# Changing a minibinder against a *Spizellomyces* protein

## The starting design

The starting design was an 89-residue minibinder modelled against a GMP phosphodiesterase delta subunit domain-containing protein from *Spizellomyces*. Nothing was tested in an assay; all structures and effects on binding were model predictions.

Target sequence: MLDQGTGFKIESMNLRNAETGEIIWQEMNWQDTISNQEKHATLPASILTVPSISREIVFSSVASIQRLHVSQKVYVHDECAEDWSSTFGFVIPNSTNSWQHTVEADIGSMIPASVLSGNTIIRTSFYDGDMPLSEFSVRLFYV

Starting binder sequence: MKLELPDGRVVDFDSAADRIIELYKKNNDPNFRPRIVDARQEGDDYIITVEIQDLDAKPSKSGRRFLNGSYKRPDDVRTQRAKFKIKDD

Folding the sequences together gives this model.
Amino acid sequence: MLDQGTGFKIESMNLRNAETGEIIWQEMNWQDTISNQEKHATLPASILTVPSISREIVFSSVASIQRLHVSQKVYVHDECAEDWSSTFGFVIPNSTNSWQHTVEADIGSMIPASVLSGNTIIRTSFYDGDMPLSEFSVRLFYV
Amino acid sequence: MKLELPDGRVVDFDSAADRIIELYKKNNDPNFRPRIVDARQEGDDYIITVEIQDLDAKPSKSGRRFLNGSYKRPDDVRTQRAKFKIKDD
Repeated sequence: MLDQGTGFKIESMNLRNAETGEIIWQEMNWQDTISNQEKHATLPASILTVPSISREIVFSSVASIQRLHVSQKVYVHDECAEDWSSTFGFVIPNSTNSWQHTVEADIGSMIPASVLSGNTIIRTSFYDGDMPLSEFSVRLFYV
Repeated sequence: MKLELPDGRVVDFDSAADRIIELYKKNNDPNFRPRIVDARQEGDDYIITVEIQDLDAKPSKSGRRFLNGSYKRPDDVRTQRAKFKIKDD
């Protein structure tokens, strides 16, 4: 069920080199896509060599959200390569929120861009408890 | 000065920060520690910025292989910037 009454909205996302602060990729006008529409993101292939990446998700909500959490699945060549979840918690109504994660690359284990490009889909689902709020899929291209 | 809180109550400005912290603690796990880090008026709104620390966050051993990490670090940053309507009495 898509959120029609809560007003949950992803505003923007970016990826930064966590050591320098330089933006590597961003989408400032994120519009939630119903699950039948796939977004495409084009990344510089050099991102795979950056030791530490910071991801920021900026989102807003009109109504309160009791317990916001996210489920994320990464598919490479249609195989689920990663499945994780994380909890943001309570969201105050009429708020704009920043959720940042810093991730360290396992340089010796990175999958080559030629394998990933066009074949990697990240499906992200946001919930309030058991109630779905938003879901989108992003296909990655490395150039 | 009075502020209208998320539950519709109108409270004195001096108590608004305590009330927001109370609401947050009431609605979250005890290991999520909210802290007011800024409070200011912007136009007709009063903006309270809350930083949330997750005391139970545990790092994952799963490394980044794509671009979105699969694990959460204990020091990940969360902020909420909430708007409240100012009520004159």

The binder's strand 5 paired through backbone hydrogen bonds with target N94, T96, S98 and Q100. Its first helix lay against target F90, and a long loop, including binder F66 and L67, reached a group of mostly hydrophobic target residues. All changes below were made in the binder.

## S62D

Given S62D, the binder was predicted to bind worse. Loop residue S62 had no steady target contact, and the variant could not be placed reliably. Contacts did not explain the loss, and the starting design was kept.

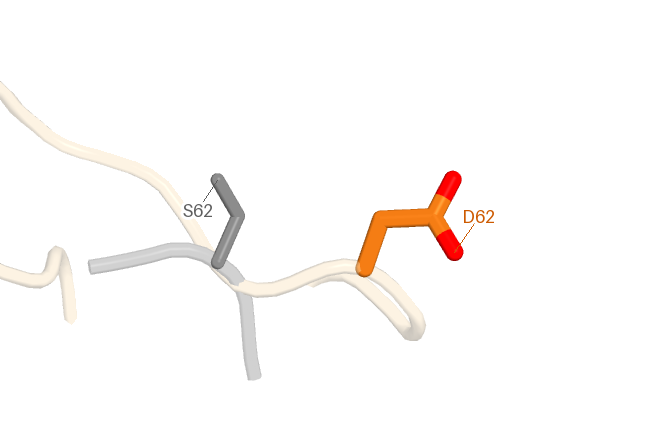
S62D on the earlier pose, with the old side chain gray, the new one orange and no target residue (blue in close-ups) near enough to draw. In every panel, a dashed line is a polar contact in that particular model; only those that persist from model to model count as bonds in the text.

## R73F

Swapped into the starting design, R73F impaired predicted binding. Loop residue R73 had rested against target T102, whereas the variant had no dependable pose. A rigid, uncharged ring may have suited this polar surface less than flexible arginine.

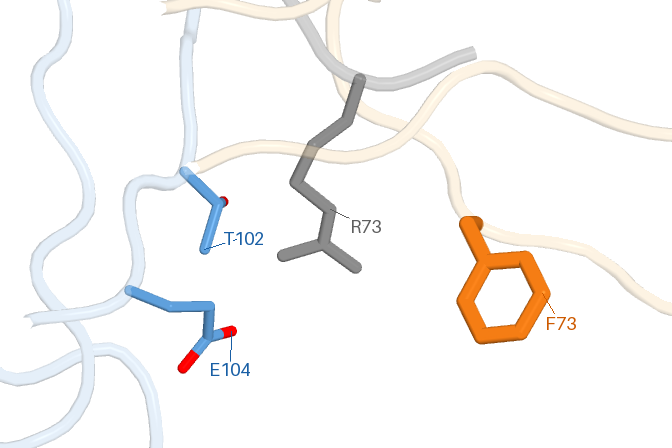
R73F on the earlier pose, with target T102 and E104.

## F66H/Q80E

Versus the starting design, F66H/Q80E was probably a far weaker binder. Loop residue F66 had nestled among target residues including V74, V76, I111 and L116, while Q80 on strand 5 hydrogen-bonded to the backbone of target F90 and I92. The variant's pose was uncertain. Histidine is more polar than phenylalanine, and glutamate lacks glutamine's hydrogen-bond donor, so either change could have been responsible.

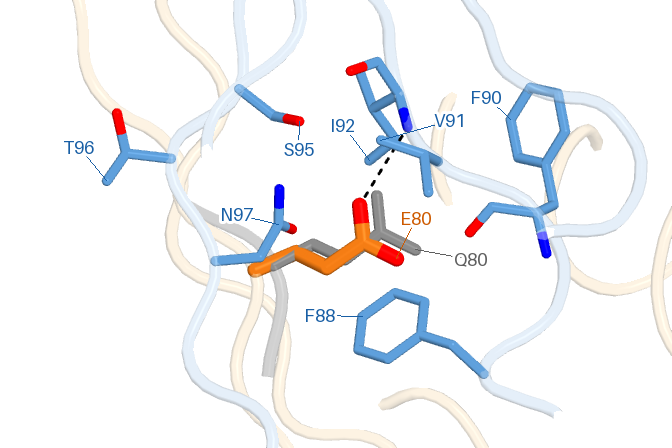
Q80E with target F88, F90, V91, I92 and S95 to N97.

## F66V

With F66V alone, the binder was expected to bind worse, and again no reliable pose emerged. Valine is hydrophobic but small, so it probably could not fill the space occupied by the ring.

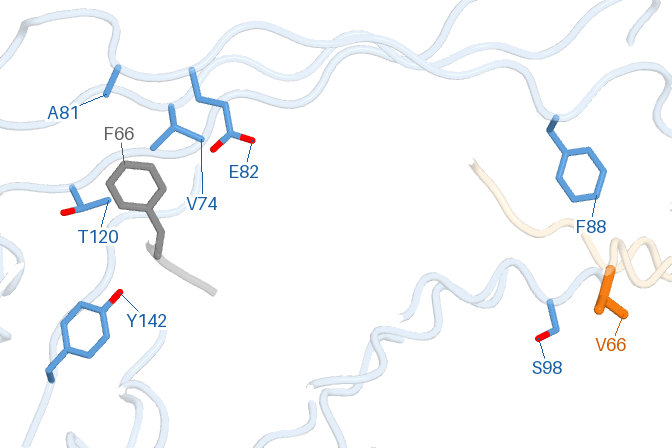
F66V on the earlier pose, with target residues including V74, A81 and E82.

## V77R/T79I

Introduced together, V77R/T79I boosted predicted binding. These strand 5 positions kept their backbone hydrogen bonds to target Q100 and S98, respectively. Elsewhere, binder Y24 replaced N28 in bonding to the target F90 backbone and gained contact with target I92, while binder F32 reached target F88.

Isoleucine favors strand geometry and arginine suits an exposed face, so the pair may have steadied the strand, although neither could be credited alone. This variant became the best design so far.

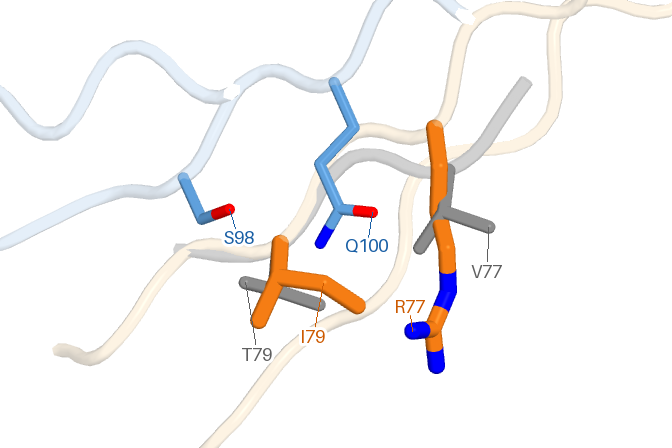
V77R/T79I with target S98 and Q100.

## I20V

Versus the best design so far, I20V was probably an equally good binder. Both side chains at this first-helix position only grazed target I92, so shortening it presumably sacrificed little. Binder Y24 and N27 lost hydrogen bonds while the long loop gained contacts. The change was not kept.

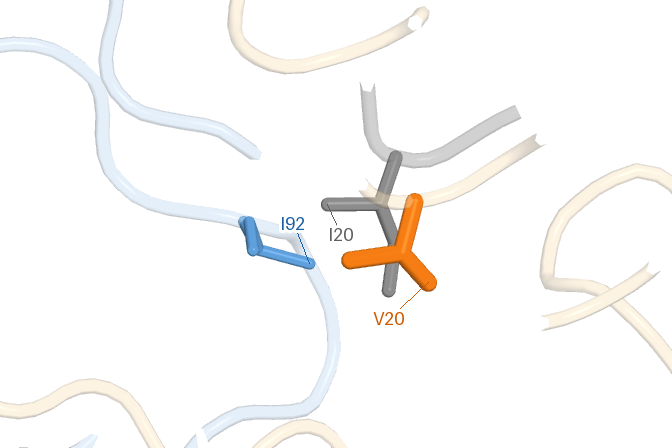
I20V with target I92.

## R78P

Given R78P, the binder was predicted to bind far worse. R78, on strand 5, had lain against target F88 and hydrogen-bonded to the backbone of target T87 and F88. The variant could not be positioned with confidence. Proline cannot donate those bonds and probably also distorted the strand.

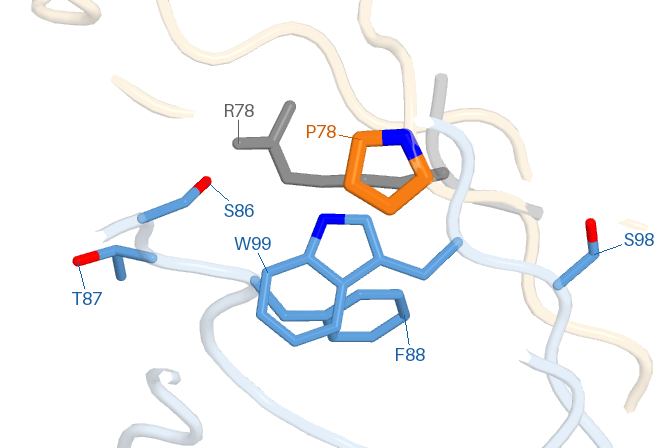
R78P with target S86 to F88, S98 and W99.

## N27L

Swapped into the best design so far, N27L impaired predicted binding. Leucine preserved this helix position's contact with target F90 but lost the hydrogen bond to target Q66. The site may have preferred a small polar group.

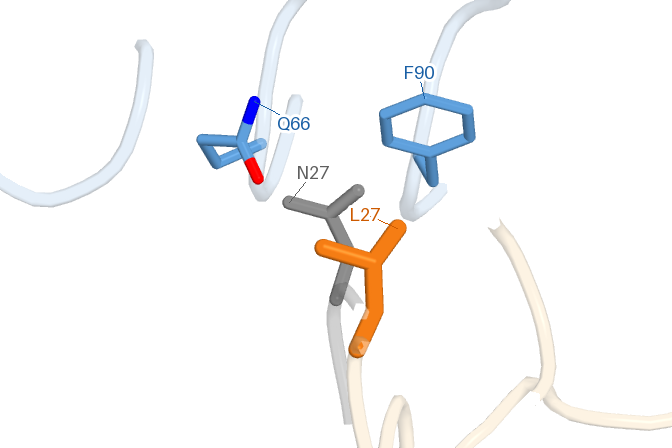
N27L with target Q66 and F90.

## R78H

Versus the best design so far, R78H was probably much the weaker binder. Histidine still touched target F88 but made neither of arginine's bonds to the target backbone. Neighboring binder R77 and I79 also lost their pairing with target Q100 and S98, suggesting that arginine's long reach helped secure the strand.

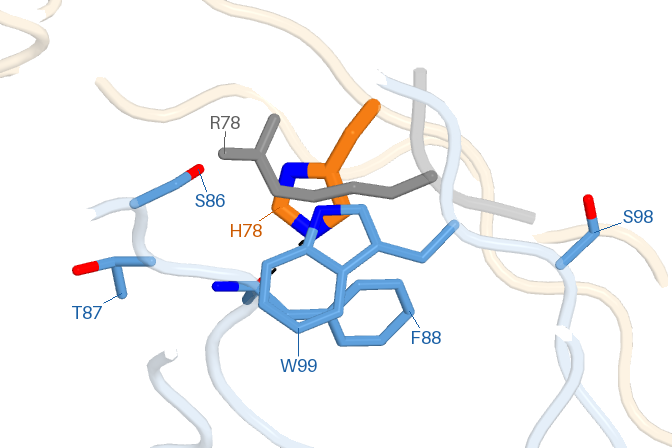
R78H with target S86 to F88, S98 and W99.

## N27I

With N27I, the binder was expected to bind worse. Like leucine, isoleucine retained contact with target F90 and lost the bond to target Q66. Two differently shaped hydrophobic residues had now fared alike, pointing to polarity as the missing property. That bond could not be the whole explanation, since I20V had lost it at no net cost.

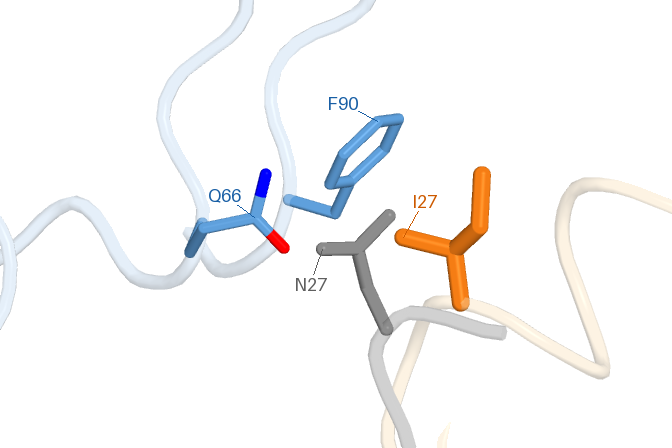
N27I with target Q66 and F90.

## L67F/R78F

Introduced together, L67F/R78F greatly impaired predicted binding. In the loop, F67 kept leucine's contacts with target L15 and L140 and added target L43 and I122. On the strand, F78 touched target F88 without arginine's hydrogen bonds, and binder R77 lost its pairing with target Q100. The extra hydrophobic contacts did not rescue the pair, but this variant alone could not apportion the loss.

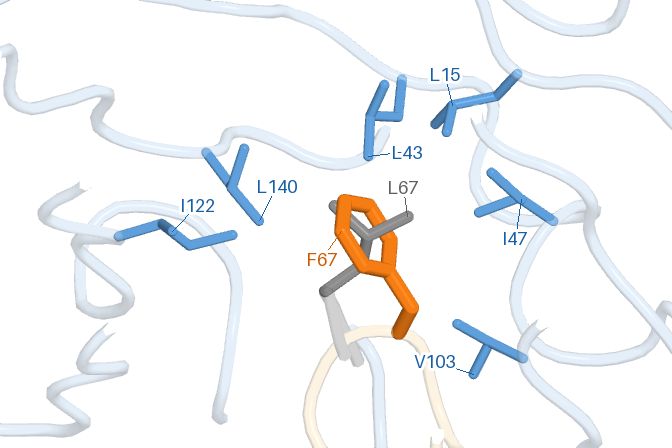
L67F with target L15, L43, I47, V103, I122 and L140.

## Y71F

Versus the best design so far, Y71F probably bound equally well. Tyrosine at this loop position had touched target V103 and E104, whereas phenylalanine met target W84, H101 and V103. The hydroxyl had formed no hydrogen bond to the target and appeared dispensable. The change was not kept.

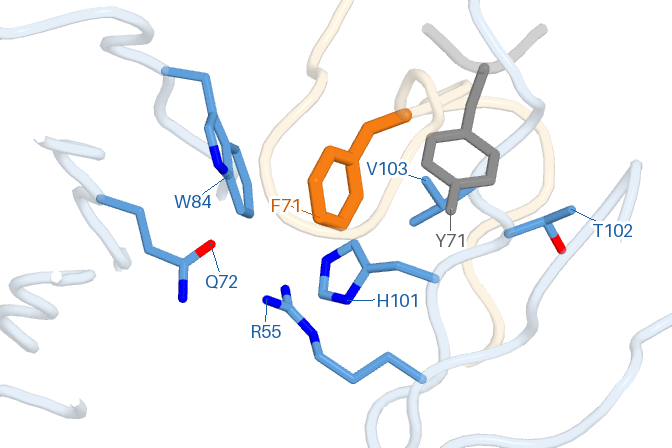
Y71F with the old binder laid onto the new pose, and target residues including W84, H101 and V103.

## L23F

Given L23F, the binder was predicted to bind about as well as before. The larger helix side chain kept contact with target F90 but lost target P93, so added bulk apparently brought no better fit. Leucine was retained.

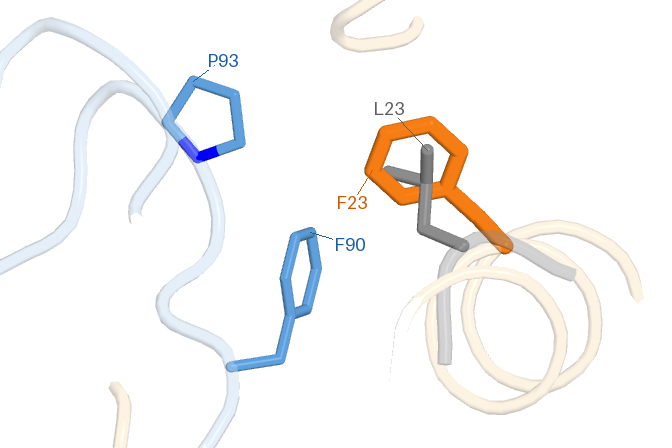
L23F with target F90 and P93.

## R78F

Swapped in alone, R78F greatly impaired predicted binding. The ring touched target T87, F88 and W99 but could not hydrogen-bond to their backbone. This change was therefore sufficient for a loss like that of L67F/R78F, leaving the effect of L67F unknown. Proline, histidine and phenylalanine all pointed to a need for a long hydrogen-bond donor here.

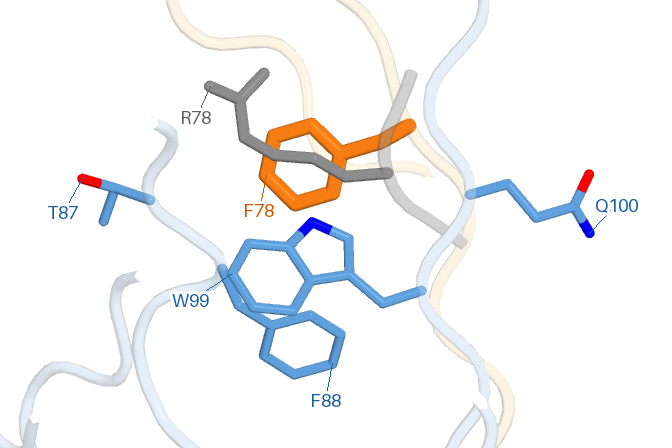
R78F with the old binder laid onto the new pose, and target T87, F88, W99 and Q100.

## Y24L/Q80F

Versus the best design so far, Y24L/Q80F was probably a far weaker binder. Helix residue Y24 had bonded to the target F90 backbone and pressed against target F90 and I92, both of which leucine only brushed. F80 stayed against target F88, I92 and N97 but lost glutamine's bonds to the target backbone. Binder K83 also came unpaired from target N94. Both changes removed polar links to the same target loop, and their effects could not be separated.

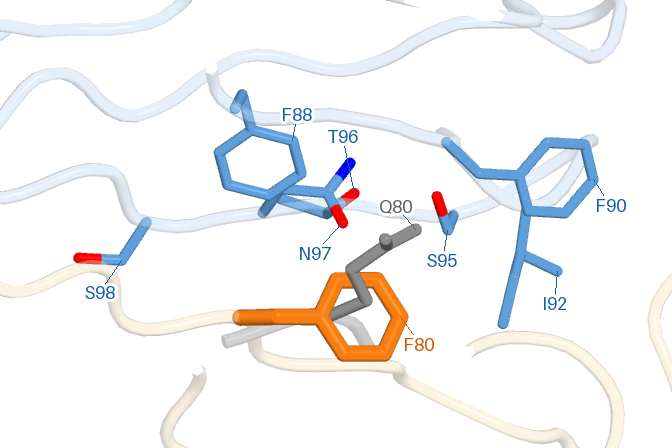
Q80F with target F88, F90, I92 and S95 to S98.

## I20L

With I20L, the binder was expected to bind better. Leucine settled against target I92, which isoleucine and valine had only grazed. Its branch point lies farther from the backbone, which probably improved the fit and also suits a helix. Binder K72 gained a backbone bond to target T102 and a salt bridge to target E104, although binder Y24 lost its hydrogen bond. I20L joined V77R/T79I in the best design so far.

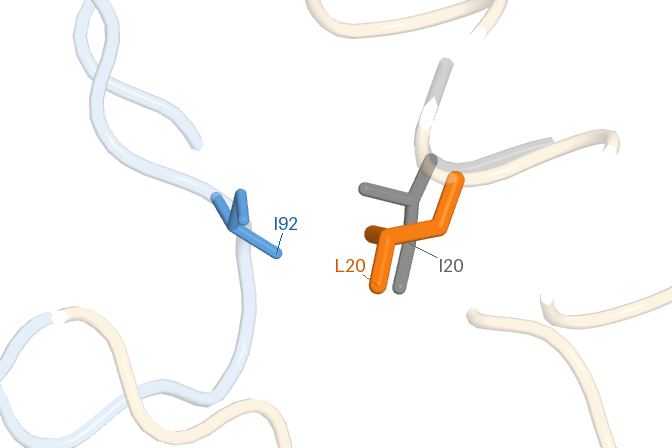
I20L with target I92.

## S70G

Swapped into the best design so far, S70G boosted predicted binding. Loop residue S70 had by now formed a backbone hydrogen bond with target E104. Glycine only skimmed target E104 to D106, and binder Y71 took over the bond. Binder N68 reached target M110, while binder K72 gained contact with target V103 and gave up its bonds to target T102 and E104. Glycine's backbone freedom may have let the loop settle more comfortably. The change was carried forward.

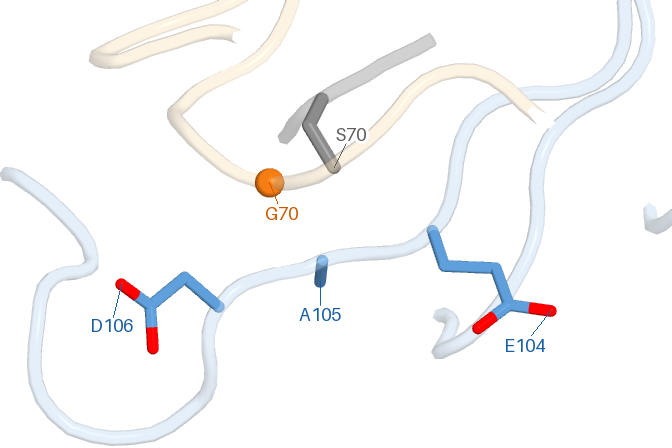
S70G with target E104, A105 and D106.

## K58T

Versus the best design so far, K58T was probably the weaker binder. Neither residue at this loop position touched the target steadily. However, binder Y71 lost its backbone bond to target E104, and binder R73 lost a salt bridge to target E19. The effect may have been indirect, through the loop's shape, and lysine was retained.

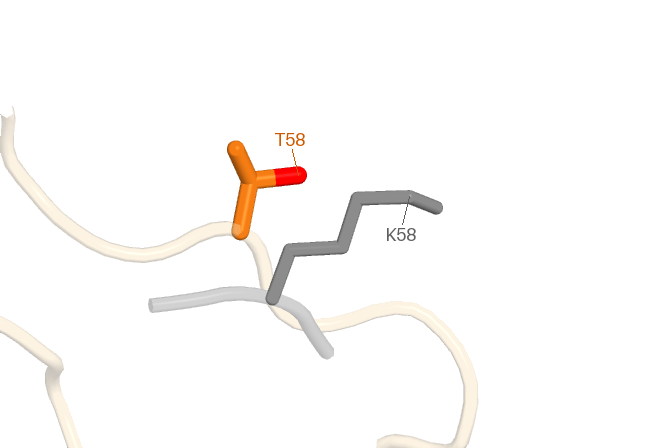
K58T, with no target residue near enough to draw.

## S60E

Given S60E, the binder was predicted to bind no differently. Neither serine nor glutamate made steady target contact from this loop position, so the added charge presumably faced solvent. The change was not kept.

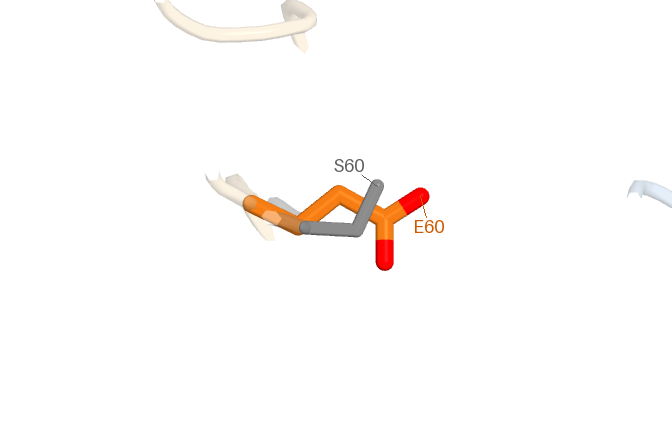
S60E, with no target residue near enough to draw.

## The final design

The best design overall carried I20L/S70G/V77R/T79I. It had a confidently modelled interface and was predicted to bind far better than the starting design.

Final binder sequence: MKLELPDGRVVDFDSAADRLIELYKKNNDPNFRPRIVDARQEGDDYIITVEIQDLDAKPSKSGRRFLNGGYKRPDDRRIQRAKFKIKDD

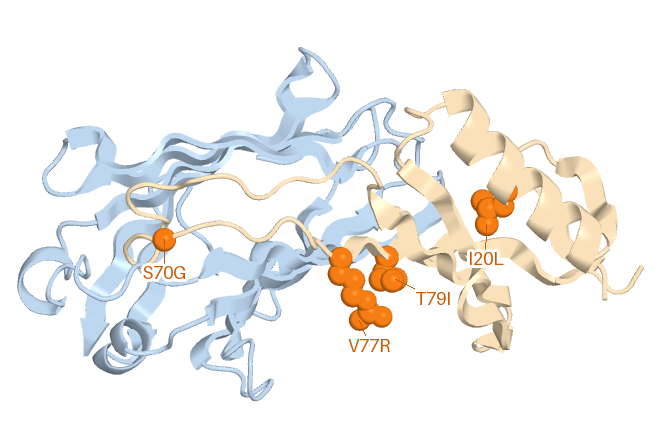
The final complex, with the target pale blue, the binder pale orange and the changed side chains as orange spheres.

## What this target wants from a binder

The predictions favored a strand paired with target N94 to Q100, with binder R77 and I79 preferred as a pair. The clearest requirement was arginine at binder position 78, reaching the backbone of target T87 and F88; proline, histidine and phenylalanine should be avoided there. Binder Q80, bonded to the backbone of target F90 and I92, and binder Y24 also seemed worth keeping, although neither was changed alone.

On the binder's helix, the predictions favored leucine at position 20 against target I92, and polar asparagine over leucine or isoleucine at position 27, near target Q66 and F90. In the binder's long loop, they favored phenylalanine over valine at 66, glycine at 70, and arginine at 73, which finally formed salt bridges with target E19 and E104. Binder K58 and S62 called for caution despite lacking steady contacts. Overall, the predictions favored well-fitted hydrophobic contacts added while the polar anchors stayed in place.